Fitting a helical minibinder to a mixed hydrophobic and polar sheet

The site on this target, an S-adenosylmethionine decarboxylase related protein, is built largely from strands on which aromatic and aliphatic side chains lie among serines and aspartates. A binder has to cover the greasy patches without stranding polar groups that can no longer reach water. All structures and binding outcomes here come from computation, and none from measurement.

Target sequence: MKQMTANHLTDAEVIAEFKKDDCWGLCTSIDLKECDPATIRDAEKIHQFVLELADLIDMKRFGEPQIIHFGPNERVAGYSMTQLIETSLLSAHFANDTNAAYIDIFSCKEYAPSVAAEFCRKFFGAKRMNNTVFFRSI

Starting binder, 66 residues: NEKLKKVIEGLEMALGIVEGLYAQADNSEDEKELRKIISRYATIIAALEEELREEEEEEEEEERKH

A model of the two together, with the target as the first chain:
């Protein structure tokens, strides 16, 4: 069975493997901890983040980012964001209680997962990051 | 209200993608990681669906006042 998790690969190796196998998708799940509290609570900064991320991974956006704040459950209170892009979807949730961010890149086109993850970490000022890279086959 | 519906729709799409990854997983470490991600999406979607229901109830109440 083909190994779906690609965390042992460099970005160059991920891109080469993605192209070799005609994969359906390259997905990166990025968990940020100890983010800057002001940035994750600012809809305008989240909007700018989406524009910059899409540019970084060279993917055209379709429509505007959908960003909404909700608050009834303290554990999940904060912003949620979705953005359709030319081959895929960007998704994020920002948790006020813990100053955490959960960002997912789902793409049918290659990009550099570690470069994207480090951009996310820097943008939100996170002190810790864990990311997982998946190939979606067939 | 329209914004909330669009966010829920996008999150359901994301959940579907992660469920697809889960279905192709062939070891317990990948399954465990993907279950965590699925659970997070499900929790957020459920909370947003409850908020949507509350907004629809408030709109119905305001309409009755007018």

The binder lays two helices across the site. On the first, V7 meets target Q66 and I68, while A14, I17 and V18 gather around target F106. On the second, Y41 hydrogen bonds to target S91 and D104. Every swap is in the binder, and each variant is built from and compared with the best design so far.

Variant 1 combines D26N, D30Y, A47T and L48F. Binder D26, in the connecting loop, has no lasting partner. On the second helix, D30 rests against target M4, and A47 and L48 against target F70. The variant is predicted to bind far worse. It cannot be placed reliably on the target, so its contacts cannot show which swap is responsible.

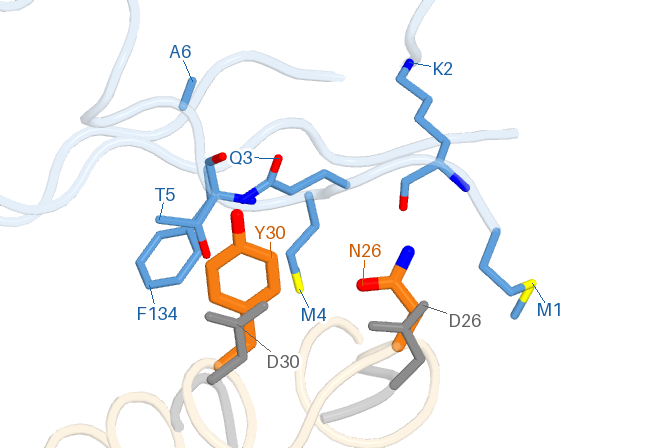
D30Y and D26N, laid onto the earlier design's pose near target M4, T5 and F134, with old side chains gray, new ones orange and target residues blue. These views use one predicted model apiece and draw its polar contacts as dashes; the text goes by what most predictions agree on, which may be fewer bonds.

Variant 2 makes E33H and L48I on the second helix. E33 sits near the like charge of target D31, and L48 touches target F70. Predicted binding is weaker. H33 meets target T132 and I48 still reaches F70, but binder E51 loses that ring. Any relief of charge repulsion seems too small to offset the pair's other effects.

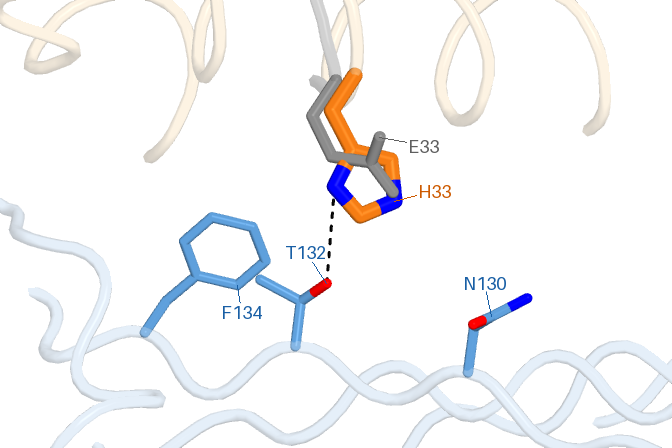
E33H beside target N130, T132 and F134.

Variant 3 is A47I alone, enlarging a methyl group that lies against target F70. The swap is predicted to be harmful. I47 keeps the contact, but binder I44 loses target V76 and binder E51 loses F70. A branched side chain may prop this part of the helix away from the surface.

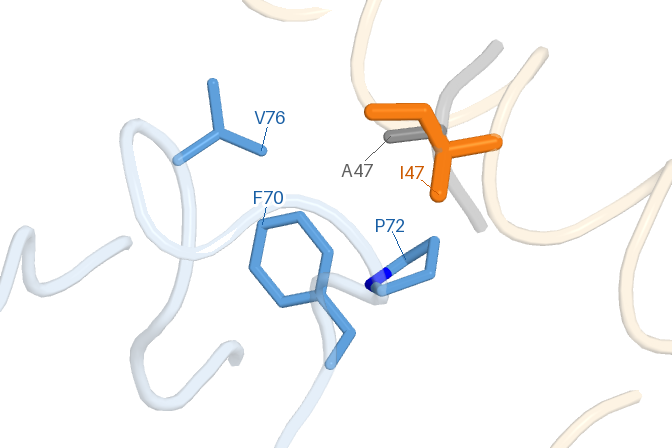
A47I with target F70, P72 and V76.

Variant 4 joins A47I to K3V, D30E and I37V. K3, early in the first helix, grazes target Q66, I67 and I68, while D30, I37 and A47 touch target M4, F134 and F70, respectively. This design is predicted to bind much more weakly, and no trustworthy arrangement of the complex emerges. A47I probably contributes, given its effect alone, but the other swaps cannot be judged separately.

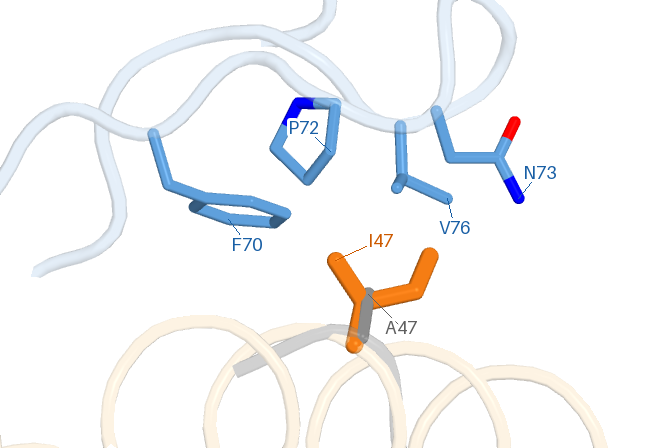
A47I, laid onto the earlier design's pose, with target F70, P72, N73 and V76.

Variant 5 puts rings on the first helix with L11Y and L21F. L11 contacts target T82, and L21 nestles among target M4, C27, F134 and R136. The pair is predicted to be very harmful, and the binder's placement becomes uncertain. One or both rings may be too large or rigid for spaces that accept leucine.

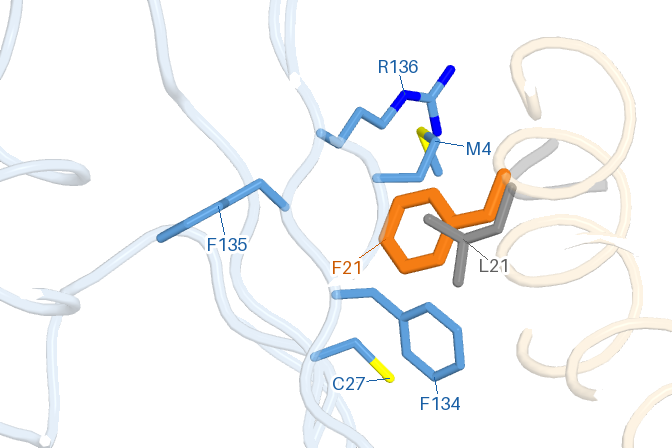
L21F among target M4, C27, F134, F135 and R136.

Variant 6 pairs V7T with D26W. V7 lies against target Q66 and I68, whereas D26 has no regular contact. The variant is predicted to bind worse. T7 retains I68 but loses Q66, and W26 only brushes target M1 and K2. Threonine trades one of valine's methyl groups for a hydroxyl, plausibly a poorer fit here, and the tryptophan appears to offer little in return.

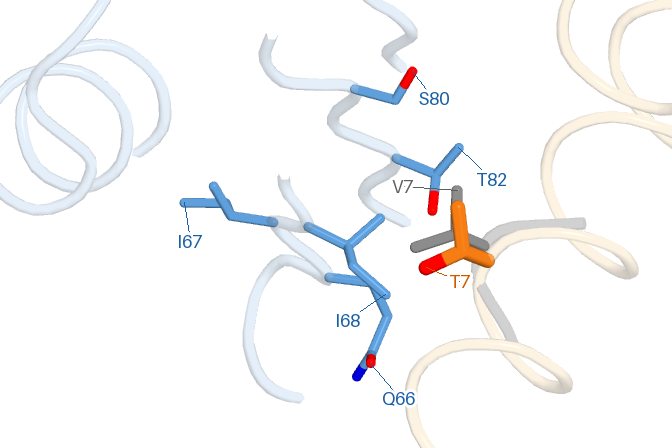
V7T facing target Q66, I67, I68, S80 and T82.

Variant 7, L34V, shortens a second-helix residue that touches target M4 and F134. It is predicted to bind more tightly and becomes the best design so far. V34 keeps F134 and gives up M4. Elsewhere, binder K3 gains target I68 and binder I17 gains target R136, although binder I44 leaves target V76. The smaller side chain may let the first helix settle closer.

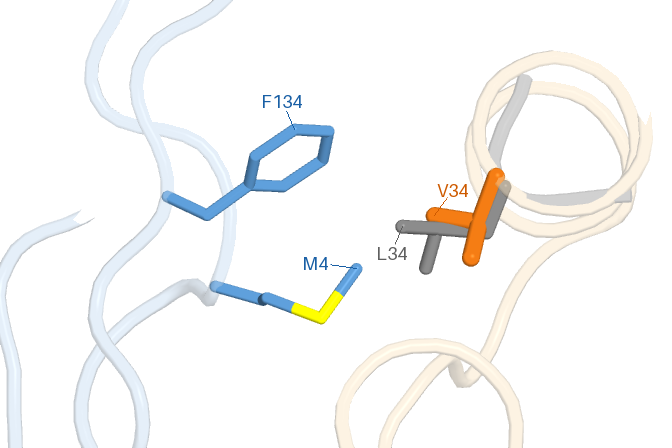
L34V next to target M4 and F134.

Variant 8 adds I44G to the design carrying V34, removing a second-helix side chain that leans on target H93. Binding is predicted to be far worse, with no dependable position for the binder. Glycine leaves a gap and also favors helices poorly, and either effect could account for the loss.

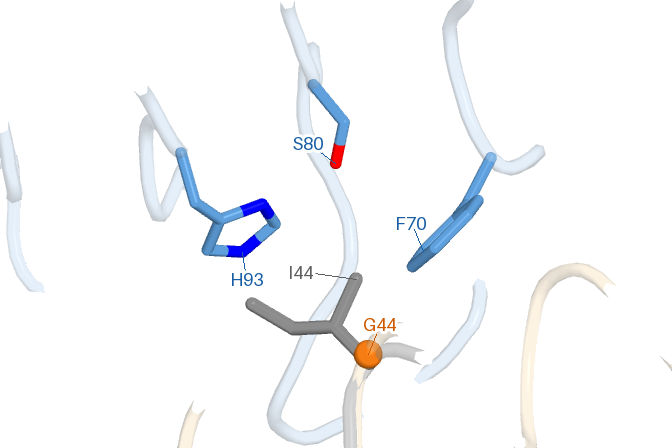
I44G, laid onto the earlier design's pose, with target F70, S80 and H93.

Variant 9 makes D30F and A47M, where the old residues touch target M4 and F70, respectively. These swaps are predicted to be very harmful together. The modelled complex is too uncertain to read, though crowding is a reasonable guess. Having a hydrophobic neighbor does not mean that a position has room for a larger hydrophobic group.

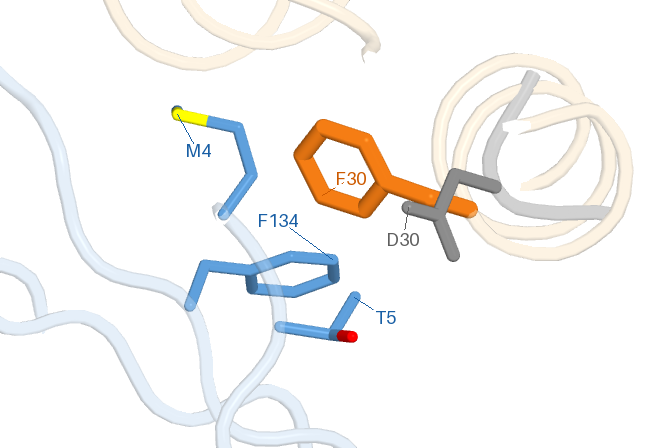
D30F near target M4, T5 and F134.

Variant 10 combines L4M, D30S, V34L and I37A. L4, on the first helix, skims target I68, D30 contacts target M4, and both V34 and I37 meet target F134. The result is predicted to bind more weakly. The new methionine settles against I68 and L34 retains F134, but S30 makes only glancing contacts and A37 has no stable partner. Binder D26 gains a hydrogen bond to the backbone of target M4, while binder Q24 loses one to that of target F135. Trimming positions 30 and 37 and undoing L34V may all contribute.

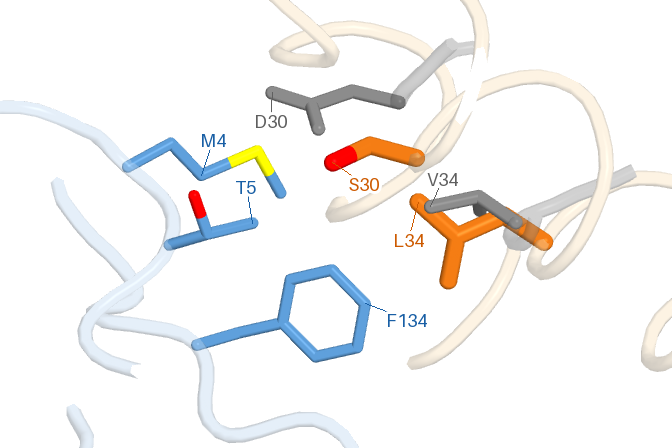
V34L and D30S with target M4, T5 and F134.

Variant 11 is K3H, replacing a lysine that now rests on target I68. It is predicted to bind far worse. Yet H3 touches target Q66, I67 and I68, and hydrogen bonds to Q66 and the I67 backbone. At the other end of the helix, binder Q24 loses its hydrogen bond to target S137. The local contacts do not explain the outcome, but the distant loss suggests that the helix shifts.

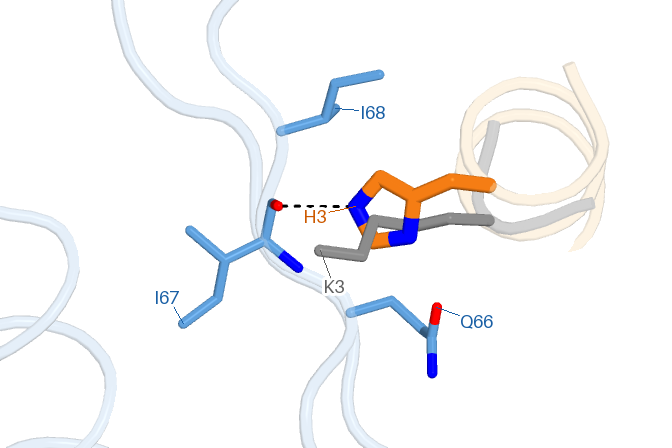
K3H alongside target Q66, I67 and I68.

Variant 12 makes K3E, E31R, V34L and E63R. K3 contacts target I68 and V34 contacts target F134, while E31 and E63, on the second helix, have no lasting target partners. Much weaker binding is predicted. E3 only grazes target Q66 and I68, L34 keeps F134, and neither arginine engages. Binder I17 loses target R136, and binder Q24 again loses target S137. This fits a role for K3 in seating the first helix, although the swaps are not separable.

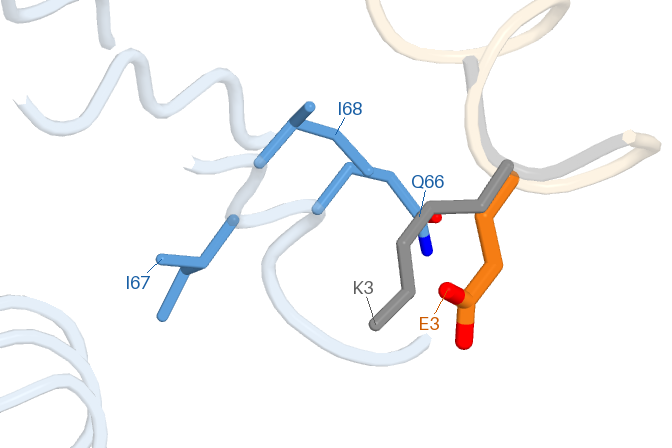
K3E with target Q66, I67 and I68.

Variant 13, I37Q, puts a neutral amide where isoleucine touches target F134. The swap is predicted to be very harmful. Q37 hydrogen bonds to target S29 but leaves the ring. Binder K3 gains a hydrogen bond to the backbone of target I67, and binder I17 loses target R136. The new bonds apparently fail to repay the lost hydrophobic contact.

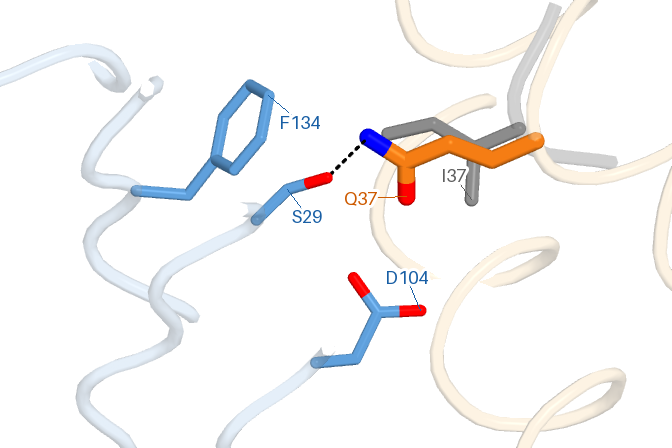
I37Q among target S29, D104 and F134.

Variant 14 is E33M, at a glutamate that now only skirts target N130, T132 and F134. This variant is predicted to bind worse. M33 lies against T132 and F134, while binder K3 loses target I68. Added hydrophobic contact here may come at the expense of the fit elsewhere.

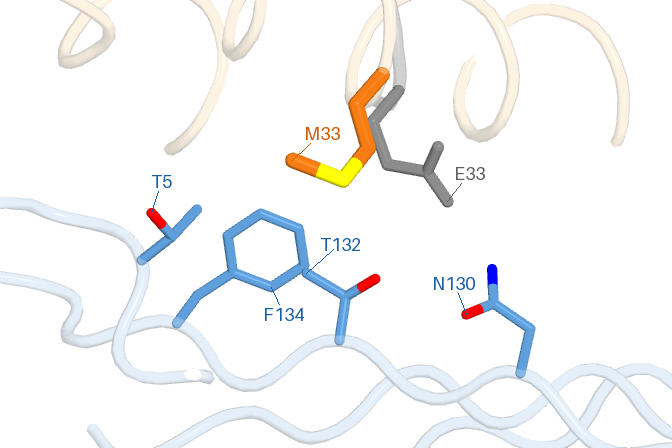
E33M near target T5, N130, T132 and F134.

Variant 15 pairs I37R with E51Q. I37 touches target F134, and E51, farther along the second helix, lightly brushes target H69 and F70. The variant is predicted to bind better, so both swaps join V34 in the best design so far. R37 contacts and hydrogen bonds to target S29 and forms a salt bridge with target D31, while Q51 rests against F70. Glutamine at position 37 also reaches S29, so arginine's charge is a likely difference, though E51Q may share the credit.

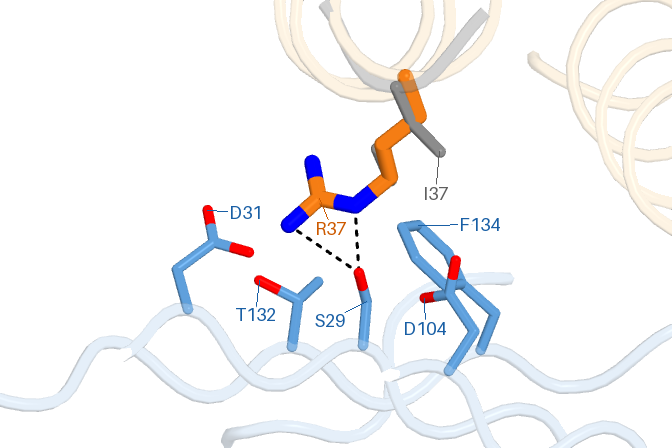
I37R with target S29, D31, D104, T132 and F134.

Variant 16 combines E33Y, V34L, R40L and A47G on the second helix. E33 has glancing contacts with target N130, T132 and F134, and V34 touches F134. R40 pairs with target D31 and leans on target Y102, and A47 meets target F70. The combination is predicted to bind more tightly and is kept. Y33 covers target S29, D31 and F134 and hydrogen bonds to D31. L34 retains F134, L40 retains Y102, and G47 just grazes target F70 and P72. Binder R37 leaves S29 for Y102 and the backbone of target I103. Tyrosine may suit this mixed patch by offering both a ring and a hydroxyl, and glycine may ease the approach to F70, but no swap is isolated.

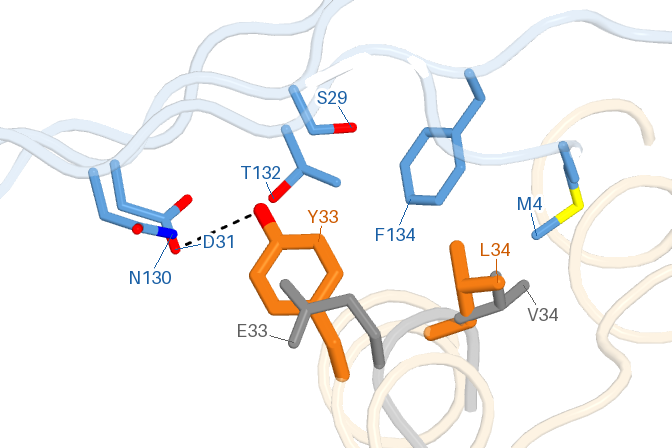
E33Y and V34L with target M4, S29, D31, N130, T132 and F134.

Variant 16 is the best design overall and is predicted to bind far better than the start. It carries E33Y, I37R, R40L, A47G and E51Q, with position 34 back at leucine.

Final sequence: NEKLKKVIEGLEMALGIVEGLYAQADNSEDEKYLRKRISLYATIIAGLEEQLREEEEEEEEEERKH

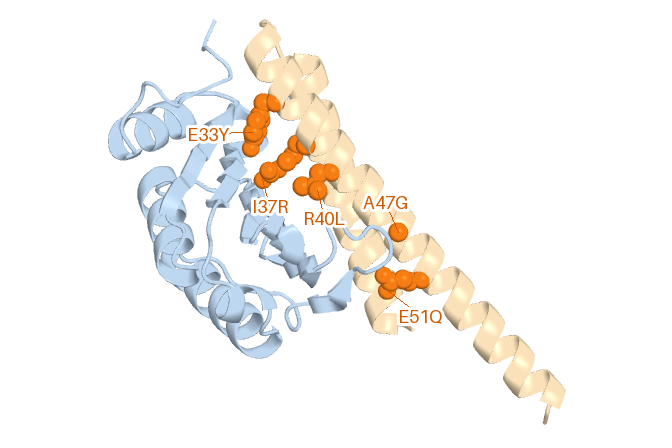
The whole final complex, with the target pale blue, the binder pale orange and side chains that differ from the start as orange spheres.

The predictions favor a binder that keeps its hydrophobic first helix, with V7 on target I68, A14, I17 and V18 around target F106, and L21 among target C27, F134 and R136. Binder Q24 hydrogen bonds to the backbone of target F135 and S137, and binder Y41 to target S91 and D104, although neither binder residue is varied. On the second helix, the favored design has aliphatic residues at 34, 40, 44 and 48, covering target F134, Y102, H93 and F70. It answers the target's acids with an arginine at 37, which forms salt bridges with D31 and D104, and a tyrosine at 33, which hydrogen bonds to D31. Its glutamine at 51 hydrogen bonds to the backbone of target G71.

The predictions also favor keeping lysine at binder position 3 and a very small residue at 47, and they argue against glycine at 44, glutamine at 37 and methionine at 33. With less certainty, since the evidence comes from combined swaps, they favor keeping aspartate at 30 and avoiding aromatic rings at 11 and 21 together.